User: Here are a lipoate--protein ligase and an antibody Fv designed against it.

Target: MYYGEFKAPKGIIKVSLELDGTVISDINISGDFFMYPEEALDDLERLLVGAKAERAELSKLIEEFYGQRQIQAPMLTPDCFVEAIMRAVRR

Starting Fv: VH: QVQLVQSGAEVKKPGASVKVSCKASGYNFLLYPINWVRQATGQGLEWMGWMQPLVGRTGYAQKFQGRVTMTRNTSISTAYMELSSLRSEDTAVYYCARGGGGSSSSSYGALDVWGQGTTVTVSS VL: QSVLTQPPSVSAAPGQKVTISCSGSSSNIGSRNVYWYQQLPGTAPKLLIYSNKPASSGIPDRFSGSKSGTSATLGITGLQTGDEADYYCGTTDKRLAGNTVFGGGTKLTVL

Structure prediction before any mutation:
């Protein structure tokens, strides 16, 4: 189990994850922030399962997710999630 | 209704390639990976790999690495599996299956919707 | 050779109970969710069980799953002739970079 946090201007992102090699095999994202649509966080968790836990790969995936789902999350950019995940996997 | 519809049967000669299509409907194609599984006559299921449609990321079983390519066309919600350098032992039914759905089944090992299958016959 | 081991066949009479075993290792069943698939003759496989419960409300609760250690079990009570099918266990394997692995399949005959 890996754990990481990222403090964004309007909240905190908390990430718990498991890896199979470099691949995310399970992930839970929680914290104190606003995100619309309401179901977007569950969708993001599902999408991240199977992704490599590498900055470039995560950035591309989460940026595309934001655009495809038309995410509205004040002061909470894709990079906030990437950083939280990368902090979880760093030593 | 969530549905995966595959292309029709193929007859190929050894050394050729085959490309099977899998058209998705009834759900957001971009948010669920597509897995490919094959089954030779009278045999069990053999996982070939998966493809995540949002960015086209793939993972292949080692047995097929170098011979298989999994792609998609997001504008028509269609996934593809291409297998090259065909041999007679590649004769099988090829299935696409949606994986990794729902909050309680976050693993790509859970294949909750399957296509009808595509028979590929490789013979001289 | 399949990564997960299942008996090749099992049989029982209508109304009876049967179990189908699936043996794996610590890198798969021991640490991962187990799924069961039903393949009726001439059809595509169908997700039957995820974890320990029927995968959808259309699947009778007389189908159940369990696991202990590195083994999983599909249980079927109240057998009906329509339950004749091939049954596959499936999971992911940590040593294979999270790839999906299947059992070799079990043919259920209802006599």
């Amino acid at each position: 189990m890996y754990y990481g946090e990222f403090k964004a201007p309007k909240g905190i992102i908390k990430v718990s994850l498991e890896l199979d090699g470099t691949v995310i095999s399970d992930i839970n994202i929680s914290g104190d922030f606003f995100m619309y649509p309401e179901e977007a966080l569950d969708d993001l968790e599902r999408l991240l399962v199977g992704a490599k836990a590498e900055r470039a790969e995560l950035s591309k995936l989460i940026e595309e997710f934001y655009g495809q789902r038309q995410i509205q999350a004040p002061m909470l950019t894709p990079d906030c999630f990437v950083e939280a995940i990368m902090r979880a996997v760093r030593r | 209704q969530v549905q995966l519809v595959q292309s029709g049967a193929e007859v190929k000669k050894p050394g050729a390639s085959v490309k099977v299509s899998c058209k998705a409907s009834g759900y957001n194609f971009l948010l669920y990976p597509i897995n490919w599984v094959r089954q030779a006559t009278g045999q069990g299921l053999e996982w070939m790999g998966w493809m995540q449609p949002l960015v086209g990321r793939t993972g292949y079983a080692q047995k097929f690495q170098g011979r298989v390519t999994m792609t998609r066309n997001t504008s028509i919600s269609t996934a593809y599996m291409e297998l090259s350098s065909l041999r007679s032992e590649d004769t099988a039914v090829y299935y696409c299956a949606r994986g990794g759905g729902g909050s309680s089944s976050s693993s790509y090992g859970a294949l909750d919707v399957w296509g009808q299958g595509t028979t590929v016959t490789v013979s001289s | 050779q399949s990564v997960l081991t299942q008996p090749p066949s099992v049989s029982a009479a209508p109304g009876q109970k049967v179990t189908i075993s699936c043996s794996g290792s610590s890198s798969n069943i021991g640490s991962r969710n187990v799924y069961w698939y039903q393949q009726l003759p001439g059809t595509a496989p169908k997700l039957l069980i995820y974890s320990n419960k029927p995968a959808s409300s259309g699947i009778p609760d007389r189908f159940s799953g369990s696991k202990s250690g590195t083994s999983a079990t599909l249980g079927i009570t109240g057998l009906q002739t329509g339950d004749e099918a091939d049954y596959y266990c499936g999971t992911t394997d940590k040593r294979l970079a999270g790839n999906t692995v299947f059992g070799g399949g079990t043919k259920l005959t209802v006599l």

How does the Fv sit?

Expert: Structures and binding effects here are computational judgments from a model of the interface, not measurements. Numbering is sequential along each chain; binder residues carry VH or VL, and all others are the target's.

VH Leu31 and VH Leu54 rest on a helical patch around Phe65. VH Tyr32 meets Arg46, while VH Tyr108 and VH Trp50 cover loop residues Val49 and Gly50. Salt bridges join VH Arg57 to Glu57 and VL Arg32 to Asp20.

User: What does VH p.Leu30Thr do?

Expert: VH Leu30 lies against Gln68. The replacement is predicted to diminish binding sharply. No reliable pose emerges, so contacts cannot explain why.

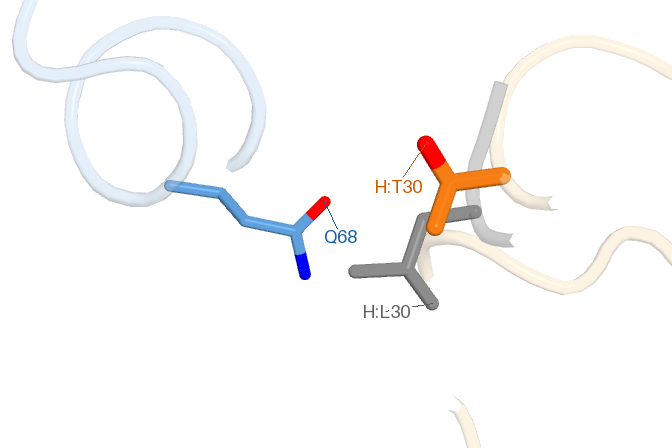
VH p.Leu30Thr beside Gln68, with the old side chain gray, the new one orange and the target blue. Dashes in these pictures mark polar contacts in a single prediction; the discussion ignores those that don't recur across predictions.

User: And VL p.Ala97Arg?

Expert: VL Ala97 grazes Asp20. This mutant is a much poorer predicted binder. The new residue's backbone hydrogen-bonds to Arg46, but the pose shifts and VH contacts with Phe65, Gly50 and Lys60 disappear. Arginine may be too bulky here.

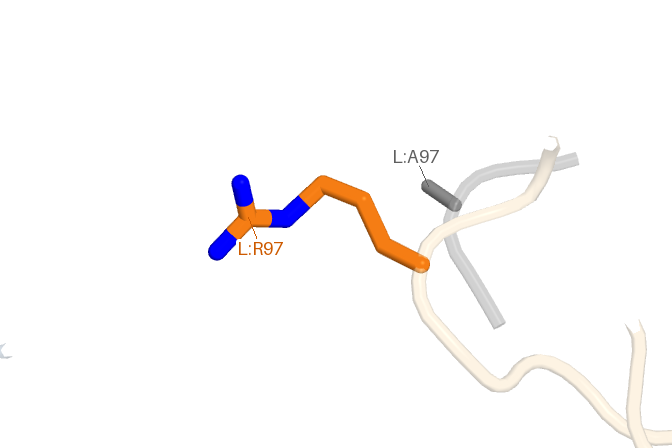
VL p.Ala97Arg, with the old binder overlaid on the new pose.

User: What about VH p.Leu30Ser/VH p.Arg57Gln/VL p.Arg32Ser?

Expert: The old residues supply the Gln68 packing and the Glu57 and Asp20 salt bridges. The combination is predicted to destabilize the complex. In a shifted pose, VH Ser30 hydrogen-bonds to Gln68, VH Gln57 brushes Lys60, and VL Ser32 has no lasting partner. The lost bridges may contribute.

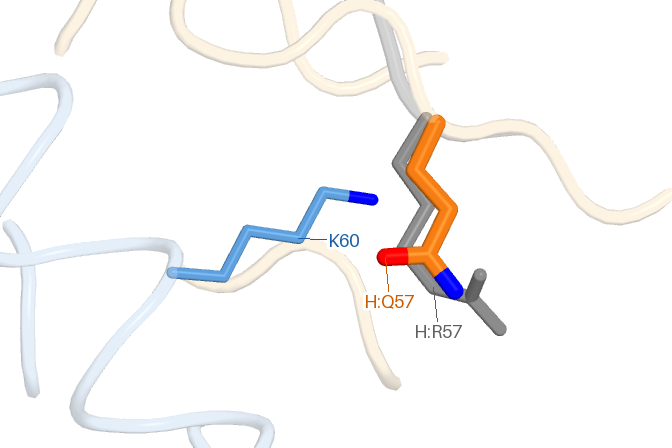
VH p.Arg57Gln near Lys60, with the old binder overlaid on the new pose.

User: VH p.Tyr32Ser/VH p.Gly102Leu/VL p.Lys94Arg?

Expert: VH Tyr32 leans on Arg46, VH Gly102 skims it, and VL Lys94 meets Asp20. Predicted binding diminishes greatly. Without a dependable pose, the cause stays unclear.

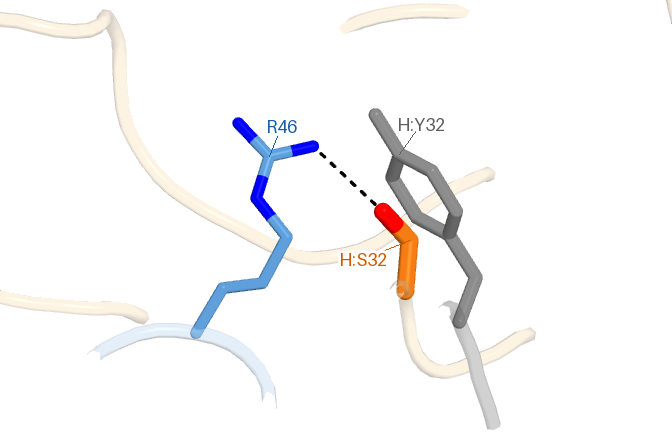
VH p.Tyr32Ser beside Arg46.

User: How does VH p.Leu31Phe fare?

Expert: VH Leu31 sits against Asp43, Phe65 and Arg69. The replacement is predicted to boost binding greatly, and this mutant succeeds the starting design as the current lead. Phenylalanine keeps those partners, adding Gln68 and a backbone hydrogen bond to Arg46. Either the broader packing or that bond could explain the gain.

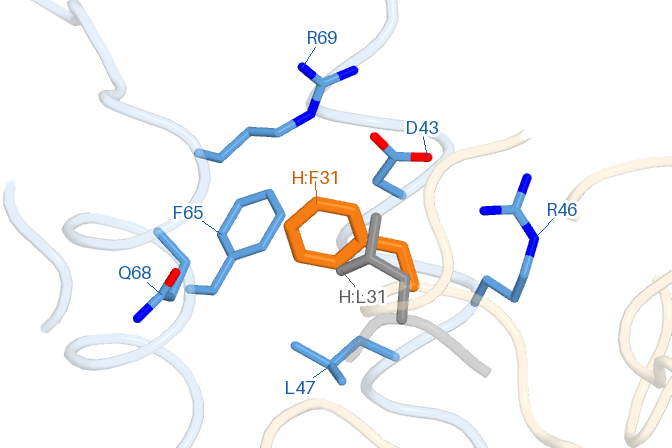
VH p.Leu31Phe among Asp43, Arg46, Phe65, Gln68 and Arg69.

User: And VH p.Tyr108Phe?

Expert: In the current lead, VH Tyr108 touches Ser25 and Val49. The mutant is a poorer predicted binder. Phenylalanine retains only Val49, suggesting that the hydroxyl helps reach Ser25.

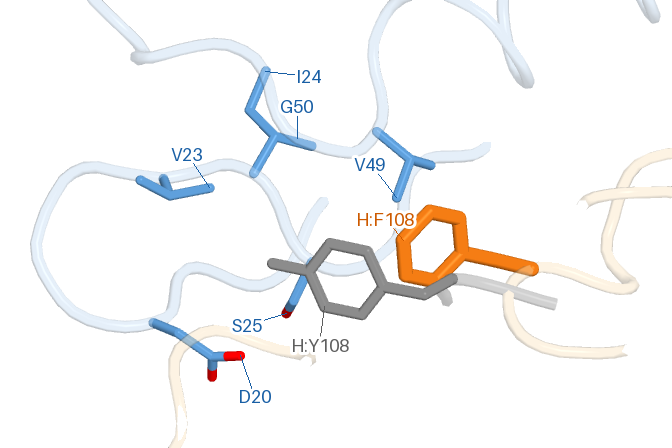
VH p.Tyr108Phe near Ser25 and Val49.

User: What about VH p.Gln52Val/VH p.Tyr108Phe/VL p.Leu96Ile?

Expert: VH Gln52 contacts Leu47, VH Tyr108 spans Ser25 and Val49, and VL Leu96 has no regular partner. Together the replacements are predicted to diminish binding. VH Val52 only grazes Leu47, VL Ile96 brushes Asp20, and VL Arg32 trades Asp20 for Glu18. VH Phe108 again misses Ser25, which may suffice to explain the drop.

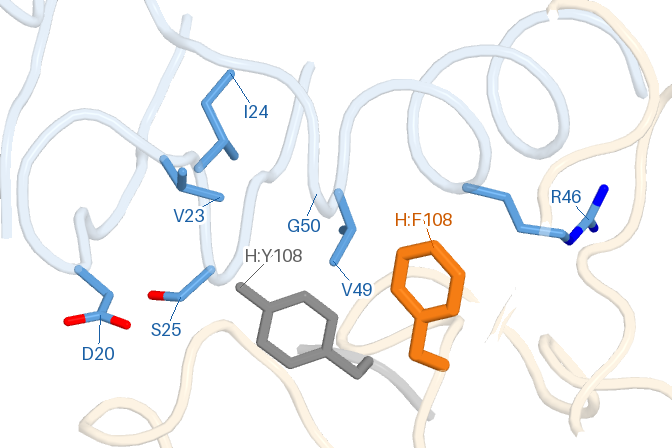
VH p.Tyr108Phe with Ser25, Arg46 and Val49.

User: VH p.Gly109Tyr?

Expert: VH Gly109 makes no consistent contact. Predicted binding is essentially unchanged, so the current lead stays. Tyrosine hydrogen-bonds to the Ser25 backbone and meets Val49 as the pose shifts, but these additions bring no evident benefit.

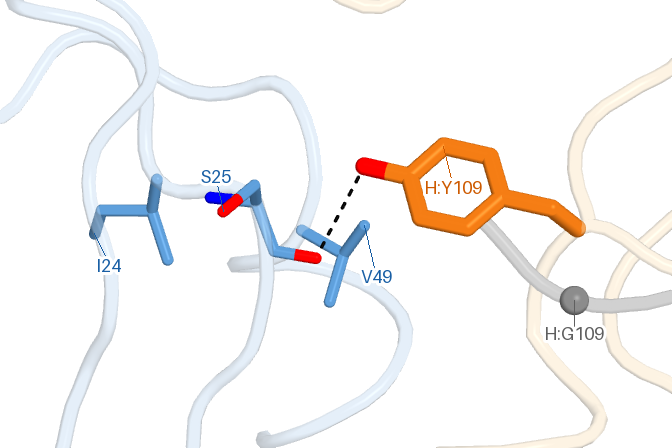
VH p.Gly109Tyr beside Ile24, Ser25 and Val49.

User: What happens with VH p.Ser104Gly/VH p.Tyr108Phe/VL p.Gly98Val?

Expert: VH Ser104 lacks a steady partner, VH Tyr108 touches Ser25 and Val49, and VL Gly98 skims Asp20. The set is predicted to stabilize the complex and becomes the current lead. VH Gly104 brushes Asp42 and Glu45, and VH Ser105 gains a hydrogen bond to Asp26. VL Val98 covers Ser25 and Val49, perhaps compensating for VH Phe108 holding only Val49, though this mutant isolates no single effect.

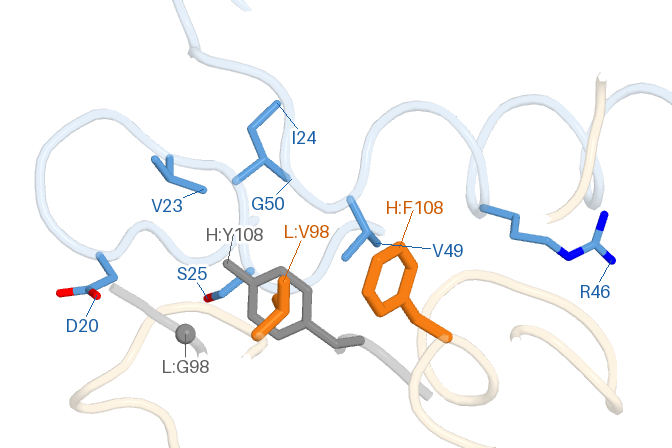
VH p.Tyr108Phe/VL p.Gly98Val around Ser25 and Val49.

User: And VL p.Arg95Ser?

Expert: VL Arg95 hardly reaches Asp20. The mutant is a comparable predicted binder and is not kept. Serine is equally peripheral, so the charge probably matters little.

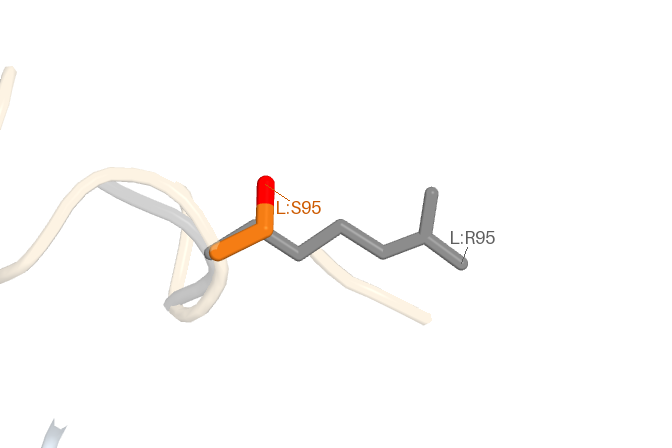
The site of VL p.Arg95Ser.

User: What does VH p.Gln52Val do alone?

Expert: VH Gln52 rests on Leu47. This is a better predicted binder and becomes the current lead. Valine scarcely touches Leu47, but VH Arg57 leaves Glu57 to hydrogen-bond with the backbone of Leu47, Val49 and Gly50. A smaller neighbour plausibly lets the arginine reach those carbonyls.

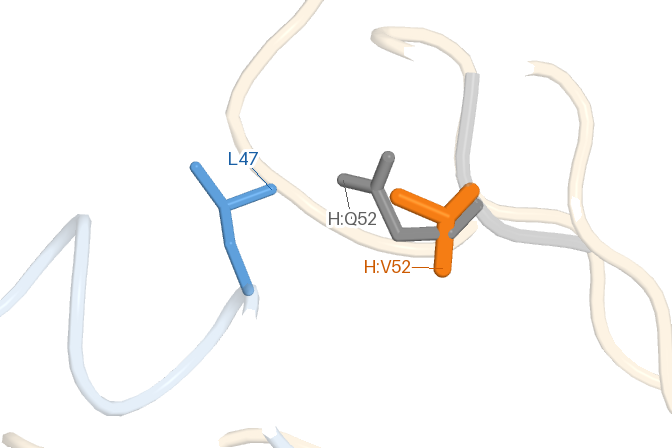
VH p.Gln52Val beside Leu47.

User: VH p.Leu30Phe/VH p.Arg57Lys/VH p.Gly99Lys?

Expert: VH Leu30 meets Gln68, VH Arg57 grips that backbone stretch, and VH Gly99 grazes Arg46. The complex is predicted to be strongly destabilized. VH Phe30 and VH Lys99 keep their predecessors' partners, while VH Lys57 bridges to Glu57 but retains only the Gly50 backbone bond. VH Ser105 also loses its bonds to Asp26 and Ile27. Either loss could matter.

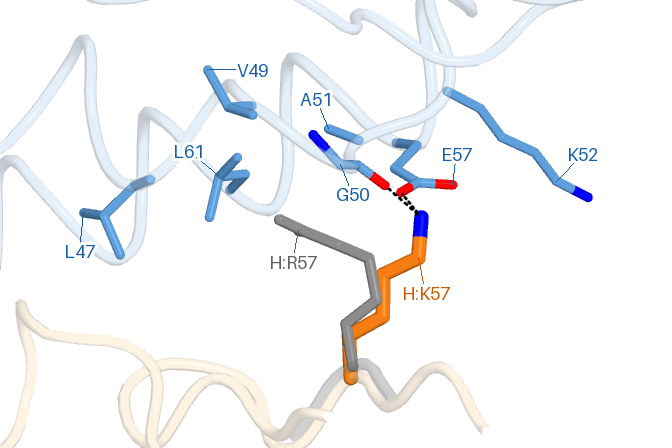
VH p.Arg57Lys near Leu47, Val49, Gly50 and Glu57.

User: What about the reversal VH p.Phe31Leu?

Expert: VH Phe31 contacts Asp43, Phe65, Gln68 and Arg69, and its backbone bonds to Arg46. Predicted binding holds about level, and phenylalanine stays. Leucine loses Gln68 but now keeps the Arg46 bond, so the ring seems dispensable in this background.

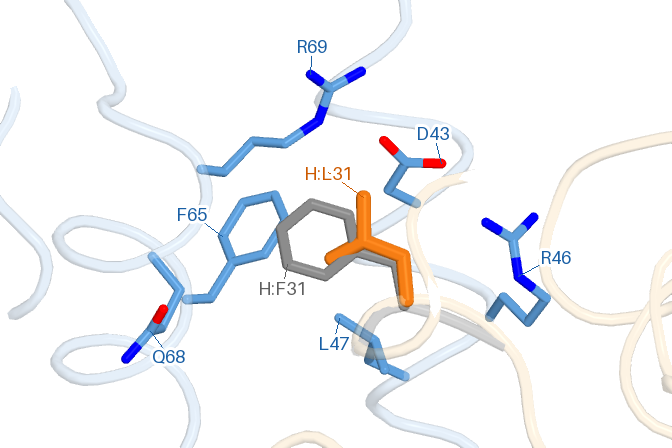
VH p.Phe31Leu among Asp43, Arg46, Phe65, Gln68 and Arg69.

User: And VH p.Gly99Lys by itself?

Expert: VH Gly99 only just reaches Arg46. Lysine is predicted to diminish binding severely. It adds no contact, while VH Ser105 loses Asp26, Ile27 and Glu45. A long side chain here probably distorts CDR-H3, which could also account for the triple mutant containing it.

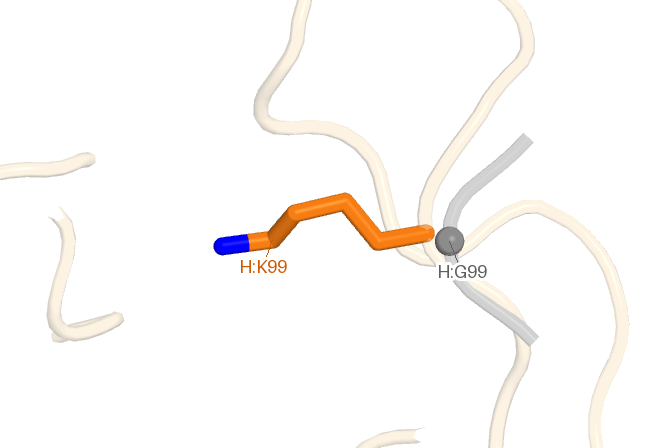
The site of VH p.Gly99Lys.

User: How about VH p.Phe31Leu/VH p.Val52Arg/VH p.Phe108Tyr?

Expert: VH Phe31 occupies the Phe65 patch, VH Val52 skims Leu47, and VH Phe108 now lies on Arg46 and Val49. The result is a far poorer predicted binder. VH Leu31 lacks the Arg46 bond, and VH Tyr108 swaps Arg46 for Ser25. VH Arg52 takes over the Leu47 and Val49 backbone bonds, while VH Arg57 returns to Glu57, near the like-charged Lys52. Competition between the arginines is one possible cause.

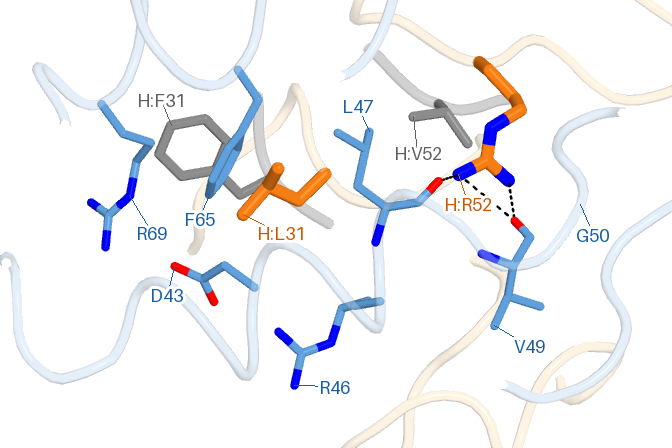
VH p.Phe31Leu/VH p.Val52Arg with Arg46, Leu47, Val49 and Phe65.

User: VH p.Gly104Ser?

Expert: VH Gly104 lightly touches Asp42, Glu45 and Arg46. Restoring serine is predicted to destabilize the complex. It brushes only Glu45, and VH Ser107 loses its hydrogen bond to Arg46, although other loop bonds form. Glycine may permit a more suitable turn.

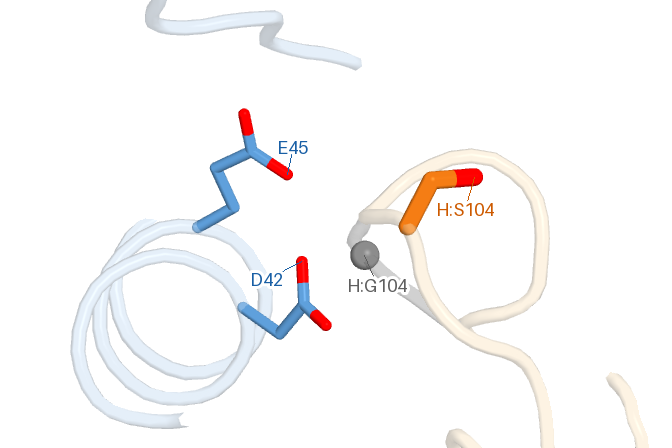
VH p.Gly104Ser near Asp42 and Glu45.

User: And VH p.Leu54Ile?

Expert: VH Leu54 nestles among Leu47, Glu64, Phe65 and Gln68. Predicted binding barely moves, so leucine stays. Isoleucine keeps the same partners, suggesting that either hydrophobic shape fits.

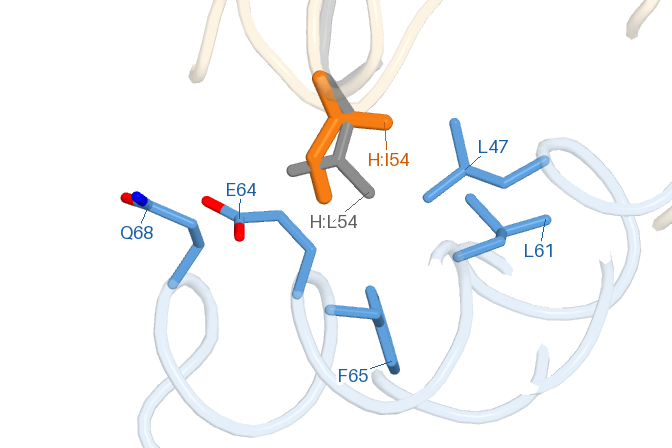
VH p.Leu54Ile among Leu47, Glu64, Phe65 and Gln68.

User: Which design comes out best?

Expert: The one carrying VH p.Leu31Phe/VH p.Gln52Val/VH p.Ser104Gly/VH p.Tyr108Phe/VL p.Gly98Val. It is a far better predicted binder than the start, with a confidently modelled interface.

Its sequence: VH: QVQLVQSGAEVKKPGASVKVSCKASGYNFLFYPINWVRQATGQGLEWMGWMVPLVGRTGYAQKFQGRVTMTRNTSISTAYMELSSLRSEDTAVYYCARGGGGSGSSSFGALDVWGQGTTVTVSS VL: QSVLTQPPSVSAAPGQKVTISCSGSSSNIGSRNVYWYQQLPGTAPKLLIYSNKPASSGIPDRFSGSKSGTSATLGITGLQTGDEADYYCGTTDKRLAVNTVFGGGTKLTVL

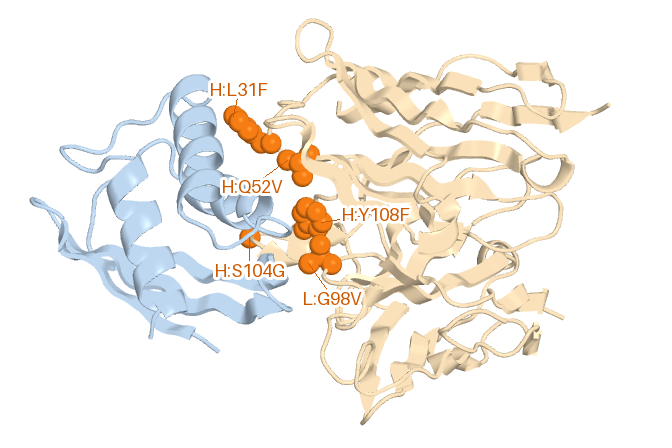
The final complex, with the target pale blue, the binder pale orange and replaced side chains as orange spheres.

User: What does this target want from a binder?

Expert: The predictions favor hydrophobic side chains on the helical patch around Phe65 and Gln68: leucine at VH 30, phenylalanine at VH 31 (or leucine in the final background), and leucine or isoleucine at VH 54. They favor covering Val49 and Ser25 with VH Phe108 and VL Val98 together, and bonding to the backbone around Gly50 with VH Arg57, beside a small VH Val52.

Arg46 is held by VH Tyr32, VH Pro33 and VH Ser107, while VH Ser105 bonds to Asp26 and Ile27. Glycines at VH 99 and VH 104 appear to support that loop arrangement.

The predictions disfavor lysine at VH 99, arginine at VL 97, threonine at VH 30 and, less certainly, arginine at VH 52 or removing the hydroxyl at VH 108 without other packing against Ser25.